The starting design was an antibody Fv modelled against a ferredoxin from the Terrabacteria group.

Target sequence: MGDDRQSSTGRFRLWIDDACITACQCVLIDPELFGFDDDGVTVVLVDEVPGDKLPSASAAVDNCPIGAIHLDPTPHV

Starting design: VH: QVQLVQSGAEVKKPGSSVKVSCKASGGSFNNEVFIWVRQAPGQGLEWMGRIIVLPGTTNYAQKFQGRVTITADKSTTTAYMELSSLRSEDTAVYYCARRLLSRSSSNRQDWGQGTLVTVSS VL: DIQMTQSPSTLSASVGDRVTITCRASQSIYDLLAWYQQKPGKAPKLLIYKASDLQSGVPSRFSGSGSGTEFTLTISSLQPDDFATYYCQQYFGDPDTFGQGTKLEIK

Predicted starting complex, target first:
């Protein structure tokens, strides 16, 4: 299956949807991409995923037990 | 130099509990993960559980679920691991380790010196 | 839980030898694997993280490779200080898991 996350030419946005709980493994996977706000809620730390971080972002998407972490090509807006 | 200092060795009877402390220095504490690992004599490393300090969330290996409690005290920058219903198979050196969750840091990791817990009648 | 299997369990080698230790995961862990060295009576020491990234202060004769399910630790020219037990650890899954260890002994 072709996954846009695998493209070396694309720009990618990482985000966490409203279904998110305080799932913490993504911060352990890559603390440069994921962190916590003041309330301990997991947040994304970058506007755009650096190319060398795409494997870490993909790992976090695949690890999330509720599918709340998303990695998408940059929106055209 | 040593940034994690654990409590001293303990001798315990079967059926009792032990609580090992891990005093941290030189870090932010809140932006850290504390991991507990044990090692029985002549055996390998066994992951027990961890606490992510800021949200206060824990996870435990299934083997220890129901017997282990990991906590963190922000006011004293100390992590704790308590293991209950001790048996002779729990004789081991217990290590704490911390991992920094900094956005700009390399993968820095510190280990405590280990705490020998001996369970015997 | 993700099972980590190391081979060999024991490895005998001489100073100057090139040695390779293998670690296999029961499922893909991407590159989220660490290697540790442990000497008797001491806490483990992190050598490599993210499968191939050398921790600061670790000699360049240590290297790691692999992704997915199969990983290797290589010591290119064994030194007397390298006789120790080596563990792999995955940190993709929660909980983390260690391999059972590889004891590297002087021949």
């Amino acid at each position: 299956m072709g996954d846009d996350r695998q493209s070396s030419t694309g720009r990618f946005r990482l985000w966490i949807d409203d279904a998110c709980i305080t799932a913490c493994q993504c911060v352990l996977i890559d603390p440069e991409l994921f962190g916590f706000d003041d309330d301990g809620v997991t947040v994304v730390l970058v506007d755009e995923v650096p190319g060398d971080k795409l494997p870490s972002a993909s790992a976090a998407v695949d690890n999330c037990p509720i599918g709340a972490i998303h990695l998408d090509p940059t929106p055209h807006v | 130099q040593v940034q994690l200092v654990q409590s001293g060795a303990e001798v315990k009877k079967p059926g009792s509990s032990v609580k090992v402390s891990c005093k941290a220095s030189g870090g932010s504490f809140n932006n850290e993960v504390f991991i507990w690992v044990r090692q029985a004599p002549g055996q390998g490393l066994e992951w027990m559980g961890r606490i992510i300090v800021l949200p206060g969330t824990t996870n435990y290996a299934q083997k220890f679920q129901g017997r282990v409690t990991i906590t963190a005290d922000k006011s004293t920058t100390t992590a704790y691991m308590e293991l209950s219903s001790l048996r002779s198979e729990d004789t081991a050196v217990y290590y704490c380790a911390r991992r920094l969750l900094s956005r700009s840091s390399s993968n820095r990791q510190d280990w405590g010196q280990g705490t020998l817990v001996t369970v015997s009648s | 839980d993700i099972q980590m299997t190391q081979s060999p369990s024991t490895l005998s080698a001489s100073v100057g030898d090139r040695v390779t230790i293998t670690c296999r995961a029961s499922q893909s862990i991407y590159d989220l694997l660490a290697w540790y060295q442990q000497k008797p009576g001491k806490a483990p020491k992190l050598l490599i993280y993210k499968a191939s990234d050398l921790q600061s202060g670790v000699p360049s004769r240590f290297s790691g490779s692999g992704s997915g399910t199969e990983f290797t630790l290589t010591i290119s020219s064994l030194q007397p200080d390298d006789f120790a037990t080596y563990y792999c650890q995955q940190y993709f899954g929660d909980p983390d898991t260690f391999g059972q260890g590889t004891k590297l002994e002087i021949k």

Every structure here was predicted and every change in binding was estimated by a computer model, with nothing measured. Residues were numbered sequentially along each chain, not by an antibody scheme.

The heavy chain gathered around target Leu28, a helix residue touched by heavy Val33, Ile52 and Arg99. Its CDR-H2 loop also covered target Cys24, Phe36 and Gly40, while CDR-H3 reached target Val27, Pro31 and Leu45. On the light side, CDR-L1 lay against target Ile29 and the helix carrying Ala59 and Asp62, and the CDR-L3 backbone hydrogen-bonded to target Gln25 and Asn63. Each variant was built on and compared with the incumbent, the best design up to that point.

## Variant 1: light 30 and 91

In light p.Tyr30Ser/p.Tyr91Arg, both mutations replaced tyrosines. Light Tyr30 had rested on target Ser58, Ala59 and Asp62, hydrogen-bonding to the last, and the light Tyr91 backbone had bonded to target Gln25.

Predicted binding was reduced, and the starting design stayed. The variant could not be placed reliably, but serine was probably too short to cover the helix as tyrosine had. The arginine may also have contributed.

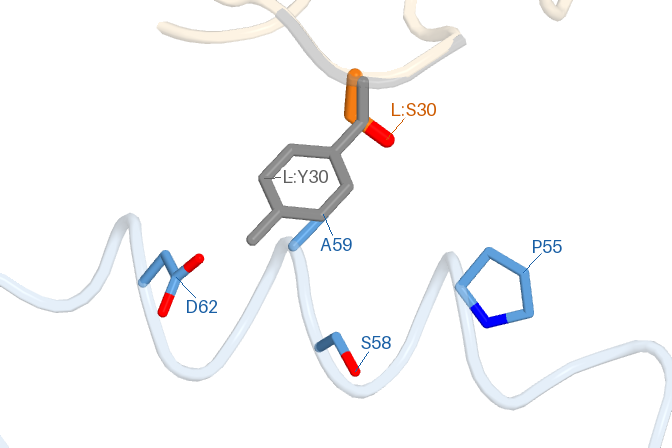
Light p.Tyr30Ser overlaid on the earlier pose, with the old side chain gray, the new one orange, and target Pro55, Ser58, Ala59 and Asp62 blue. Each close-up shows one of several predicted models, with close polar atoms joined by dashes; the description keeps to bonds found in a majority of the models.

## Variant 2: light 94

Light p.Asp94Gln exchanged an acid lying against target Gln25 for a longer, neutral amide.

The mutation was predicted to be harmless, but brought no gain and was not kept. Light Gln94 formed a hydrogen bond to target Gln25 while the light Gly93 backbone lost its own, which suggested an even trade.

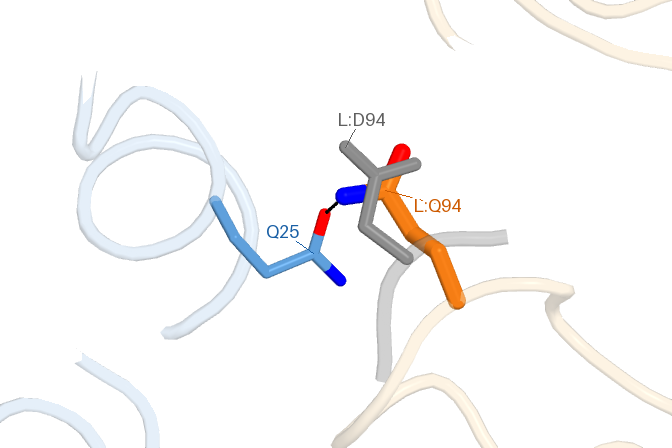
Light p.Asp94Gln beside target Gln25.

## Variant 3: heavy 55 and 99

The mutations were heavy p.Pro55Phe/p.Arg99Ser. The proline had touched target Phe36 and Gly40, and the arginine had lain along target Leu28 and hydrogen-bonded to its backbone.

The predicted effect was strongly negative, and the pair was dropped. No trustworthy pose emerged. Serine presumably lacked arginine's reach, and phenylalanine may have crowded the target's strands, but these effects could not be separated.

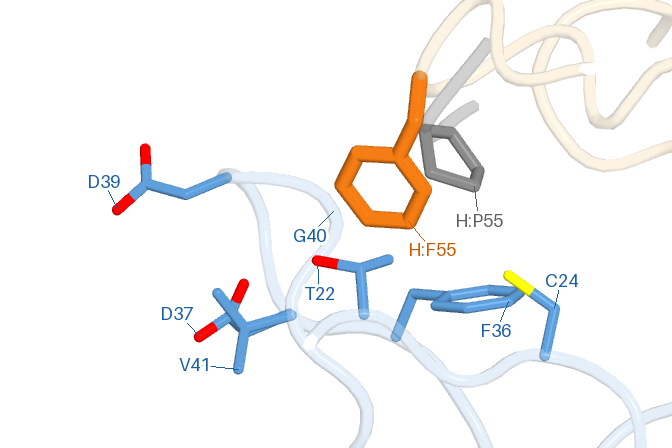
Heavy p.Pro55Phe overlaid on the earlier pose near target Cys24, Phe36 and Gly40.

## Variant 4: heavy 55 and light 91

Heavy p.Pro55Tyr/light p.Tyr91Gln altered the proline facing target Phe36 and Gly40 and the tyrosine whose backbone bonded to target Gln25.

Predicted binding fell sharply, leaving the incumbent in place. The binding geometry was again uncertain. A large ring at heavy 55 was a plausible liability, although loss of the light Tyr91 ring was an equally possible cause.

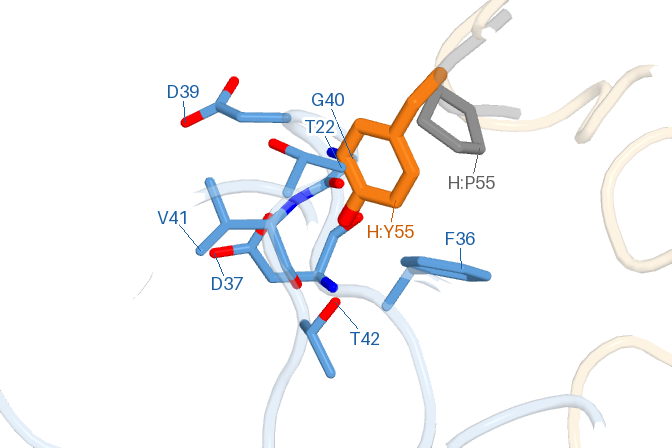
Heavy p.Pro55Tyr superimposed on the earlier pose near target Phe36, Asp37 and Gly40.

## Variant 5: heavy 105

Heavy p.Ser105Asp put a negative charge in CDR-H3, where the serine had only grazed target Glu32.

Predicted binding improved, and this variant became the incumbent. Heavy Asp105 made no lasting contact with the target, and heavy Leu54 slipped off target Phe36, so the contacts did not explain the gain. An effect on loop shape was one possibility.

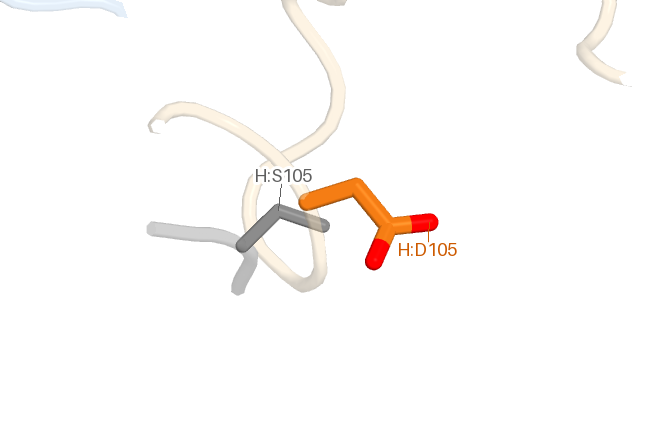
Heavy p.Ser105Asp, with no target residue near enough to be drawn.

## Variant 6: heavy 106 and light 92

Next came heavy p.Ser106Met/light p.Phe92Ser. The serine had touched target Pro31. The phenylalanine had covered target Ala59, Asp62 and Asn63, with backbone hydrogen bonds to target Gln25 and Asn63.

The pair was predicted to be harmful and was set aside. Heavy Met106 still met target Pro31, but light Ser92 held only target Asn63, through hydrogen bonds. Heavy Leu101 left target Leu28, and heavy Arg103 left target Leu45. The lost packing probably outweighed gains elsewhere, which included a bond from light Asp96 to target Gln25.

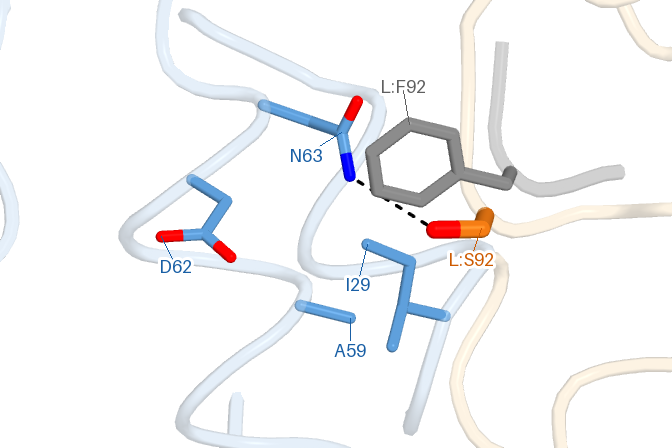
Light p.Phe92Ser among target Ile29, Ala59, Asp62 and Asn63.

## Variant 7: heavy 101 and light 30

Heavy p.Leu101Val/light p.Tyr30Asp changed a leucine seated on target Val27, Leu28 and Pro31, along with the tyrosine spanning target Ser58, Ala59 and Asp62.

Predicted binding was greatly reduced, and neither mutation was retained. Without a dependable pose, the reasons remained inferences: valine shortened a hydrophobic contact, and aspartate brought a like charge toward target Asp62.

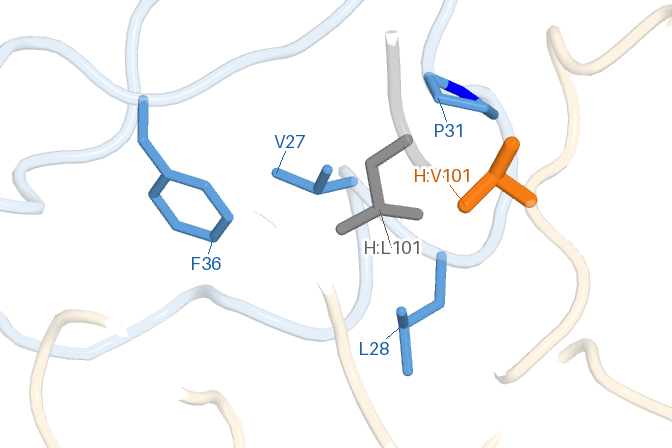
Heavy p.Leu101Val overlaid on the earlier pose with target Val27, Leu28, Pro31 and Phe36.

## Variant 8: heavy 54 and light 32

In heavy p.Leu54Asp/light p.Leu32His, polar residues replaced leucines that had touched target Gly40 and Ile29, respectively.

This combination was predicted to be very harmful, so the incumbent stood. The complex could not be modelled with confidence. Either polar group may have paid a price for shedding water against a largely nonpolar surface.

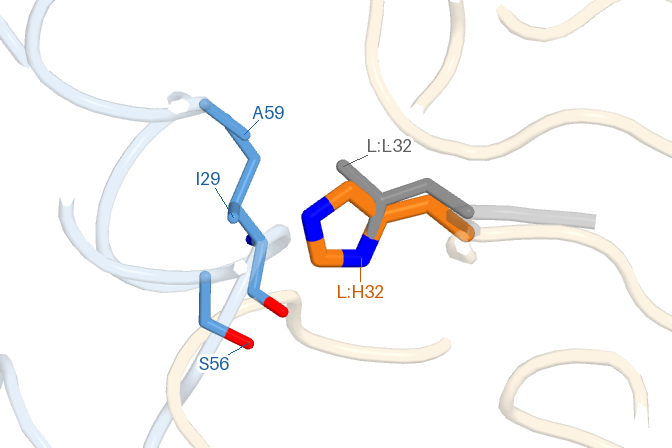
Light p.Leu32His superimposed on the earlier pose near target Ile29, Ser56 and Ala59.

## Variant 9: light 32

Light p.Leu32Ile moved the branch point of the side chain resting on target Ile29.

Predicted binding was essentially unchanged, and the incumbent was kept. Light Ile32 held target Ile29 and also reached Ala59. The site appeared to accept either aliphatic shape, with the added contact worth little by itself.

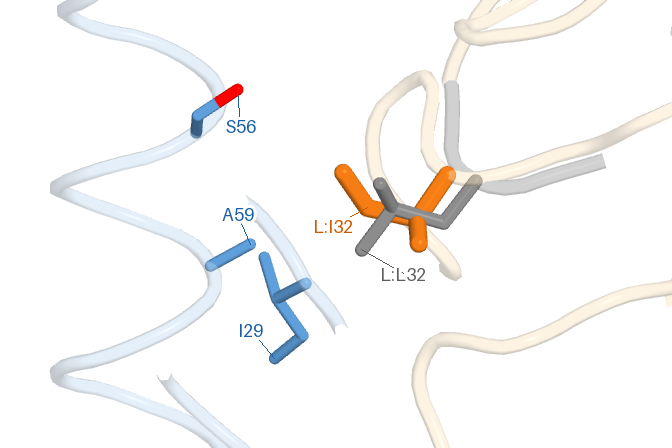
Light p.Leu32Ile beside target Ile29, Ser56 and Ala59.

## Variant 10: heavy 57 and light 32

Heavy p.Thr57Asp/light p.Leu32Ile combined the same exchange at target Ile29 with replacement of a threonine that had touched target Cys24.

The predicted effect was positive, and both mutations entered the incumbent. Heavy Asp57 stayed on target Cys24, light Ile32 again bridged target Ile29 and Ala59, and light Phe92 lost touch with target Asp62. Since the isoleucine alone had been neutral, the gain probably came from the aspartate or from the pairing, though the contacts did not show how.

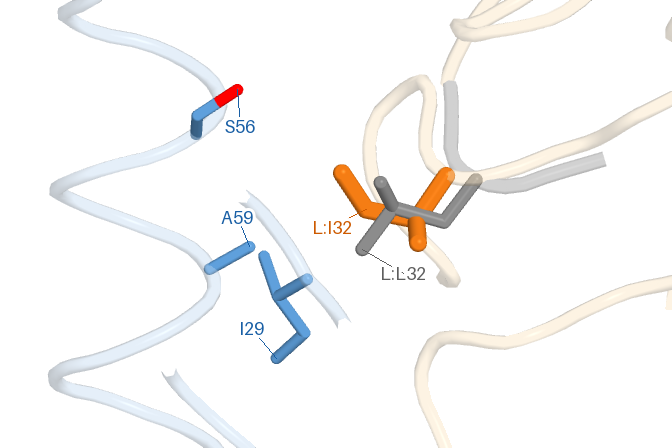
Light p.Leu32Ile in the paired variant, with target Ile29, Ser56 and Ala59.

## Variant 11: heavy 50 and light 91

Heavy p.Arg50Lys/light p.Tyr91Phe made conservative exchanges. The arginine had only brushed target Gln25 and Leu28, and the tyrosine had bonded to target Gln25 through its backbone.

Predicted binding dropped steeply, and the variant was discarded. Heavy Lys50 hydrogen-bonded to target Gln25, light Phe91 kept the backbone bond, and both pressed on target Leu28, which heavy Leu101 no longer touched. These contacts hardly explained so large a loss. The guanidinium or the hydroxyl may have helped organize the binder's own loops.

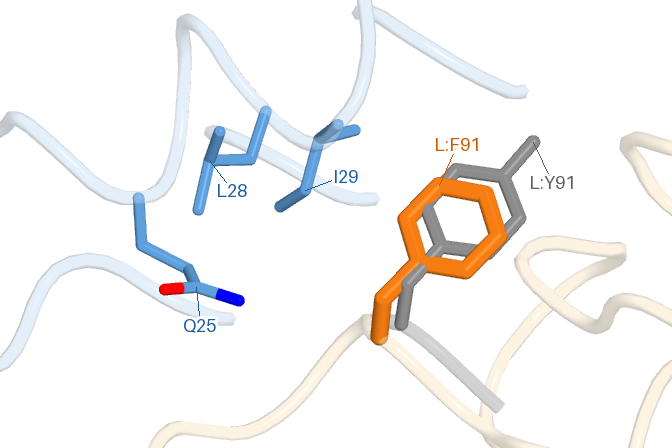
Light p.Tyr91Phe near target Gln25, Leu28 and Ile29.

## Variant 12: heavy 103 and light 93

This variant carried heavy p.Arg103Pro/light p.Gly93Ser. The arginine had leaned on target Leu45 and hydrogen-bonded to its backbone, while the glycine backbone had bonded to target Gln25.

The pair was predicted to be helpful and was carried forward. Heavy Pro103 still touched target Leu45, without the bond. Light Ser93 only skimmed target Gln25 and Asn63, and light Asp94 came away from Gln25. The sparser contacts did not account for the gain. Adding proline and removing glycine both restrict a backbone, so either might have steadied its loop.

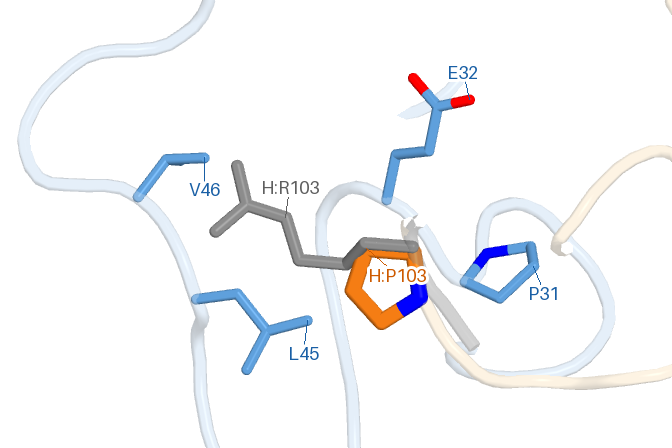
Heavy p.Arg103Pro with target Pro31, Glu32, Leu45 and Val46.

## Variant 13: heavy 106 and light 31

Heavy p.Ser106Ala/light p.Asp31Tyr followed. By then the serine touched target Pro31 and hydrogen-bonded to Glu32, while the aspartate made only glancing contact with target Pro55 and Ser56.

The predicted effect was negative, and the incumbent remained. Heavy Ala106 kept target Pro31 but had no hydroxyl to offer Glu32. Light Tyr31 settled on target Pro55, and light Lys50 lost its hydrogen bond to target Ser56. The new packing apparently did not repay the lost polar contacts.

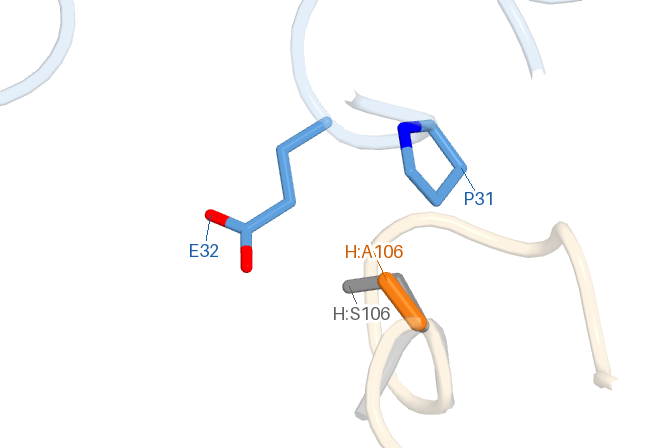
Heavy p.Ser106Ala beside target Pro31 and Glu32.

## Variant 14: heavy 57 and light 30

In heavy p.Asp57Asn/light p.Tyr30Asn, asparagine replaced both the aspartate on target Cys24 and the tyrosine on target Ser58, Ala59 and Asp62.

Predicted binding was much reduced, and both were rejected. Heavy Asn57 had no persistent contact, heavy Pro55 left target Cys24, and heavy Pro103 left target Leu45. Light Asn30 still bonded to target Asp62 but packed only against Ala59. Loss of the ring's coverage, of the charge at heavy 57, or of both could have been responsible.

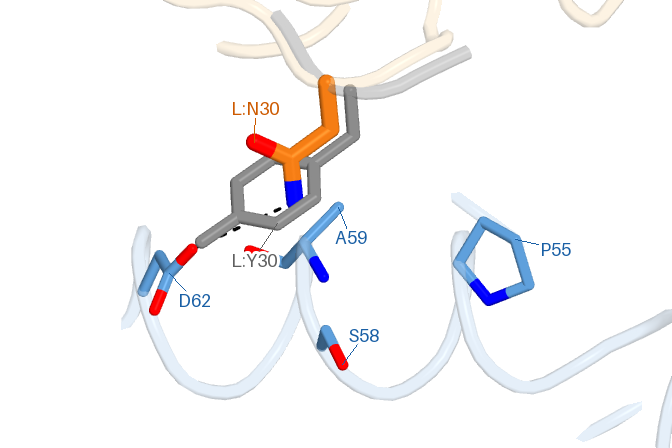
Light p.Tyr30Asn near target Pro55, Ser58, Ala59 and Asp62.

## Variant 15: heavy 30 and 33

Heavy p.Asn30Ser/p.Val33Ala trimmed CDR-H1. The asparagine had made no regular contact with the target, and the valine had touched target Leu28.

The changes were predicted to be harmless but no better, and were not adopted. Heavy Ser30 stayed clear of the target, heavy Ala33 scarcely reached target Leu28, and heavy Leu101 lost that contact. Other neighbours may have covered target Leu28 well enough.

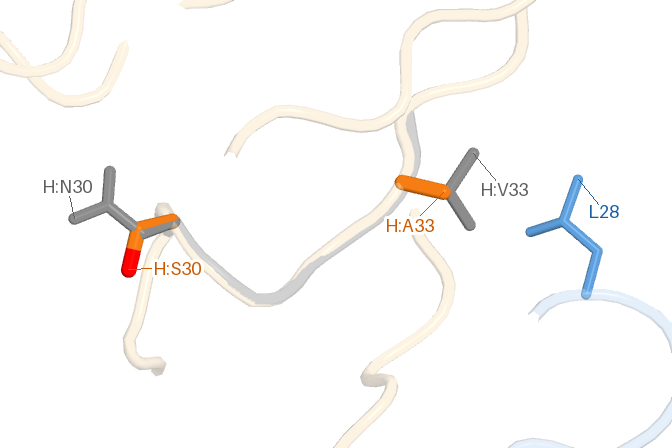
Heavy p.Asn30Ser/p.Val33Ala with target Leu28.

## Variant 16: heavy 101

Heavy p.Leu101Val, this time alone, changed the leucine lying across target Val27, Leu28 and Pro31.

The mutation was predicted to be severely harmful and was not kept. Heavy Val101 reached only target Val27. Because variant 15 had given up the Leu28 contact without penalty, the likelier causes were the lost reach to target Pro31 or an effect of valine's branching on the loop. This mutation could have explained much of variant 7's result.

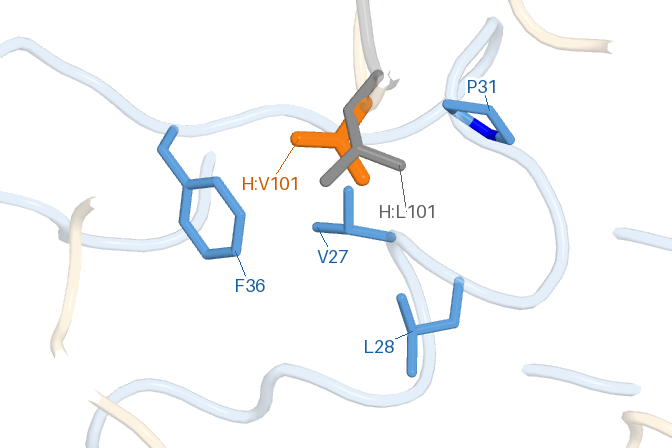
Heavy p.Leu101Val against target Val27, Leu28, Pro31 and Phe36.

## The final design

Variant 12 was the best overall, carrying heavy p.Thr57Asp/p.Arg103Pro/p.Ser105Asp and light p.Leu32Ile/p.Gly93Ser. Its predicted binding was greatly improved over the start, and its interface was modelled with moderate confidence.

Final design: VH: QVQLVQSGAEVKKPGSSVKVSCKASGGSFNNEVFIWVRQAPGQGLEWMGRIIVLPGDTNYAQKFQGRVTITADKSTTTAYMELSSLRSEDTAVYYCARRLLSPSDSNRQDWGQGTLVTVSS VL: DIQMTQSPSTLSASVGDRVTITCRASQSIYDILAWYQQKPGKAPKLLIYKASDLQSGVPSRFSGSGSGTEFTLTISSLQPDDFATYYCQQYFSDPDTFGQGTKLEIK

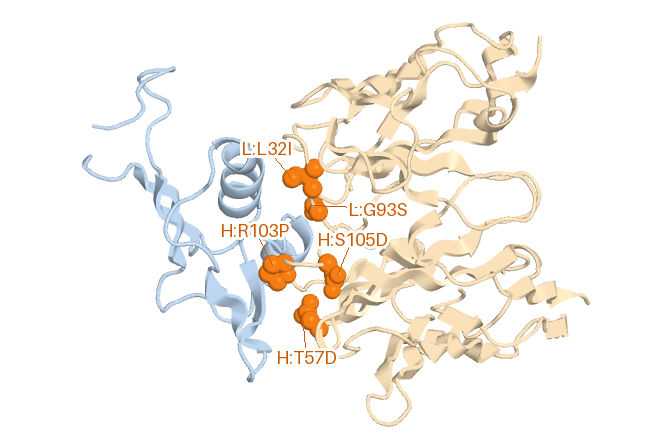
The whole final complex, with the target pale blue, the binder pale orange and side chains that differ from the start as orange spheres.

## What the target favored

The predictions favored hydrophobic cover over target Val27, Leu28, Ile29 and Pro31. Leucine at heavy 101 was the clearest requirement, whereas light 32 accepted leucine or isoleucine and heavy 33 tolerated alanine. Heavy Ile52 linked target Cys24, Leu28 and Phe36 but was never varied.

Paired mutations gave less certain support for keeping heavy Arg50 and Arg99 at target Leu28, heavy Leu54 and Pro55 beside the strands, and a hydroxyl at heavy 106 for target Glu32. They likewise favored light Tyr30 and Phe92 on the helix around target Ala59, and light Tyr91 near target Gln25. Predicted gains came with aspartate at heavy 105, probably aspartate at heavy 57, and heavy Pro103 together with light Ser93, none of which formed a new hydrogen bond to the target.

The changes to avoid, by these predictions, were shortening heavy 101 and, more tentatively, placing large rings at heavy 55, making heavy 54 or light 32 polar, or exchanging the light chain's contacting aromatics for small polar side chains.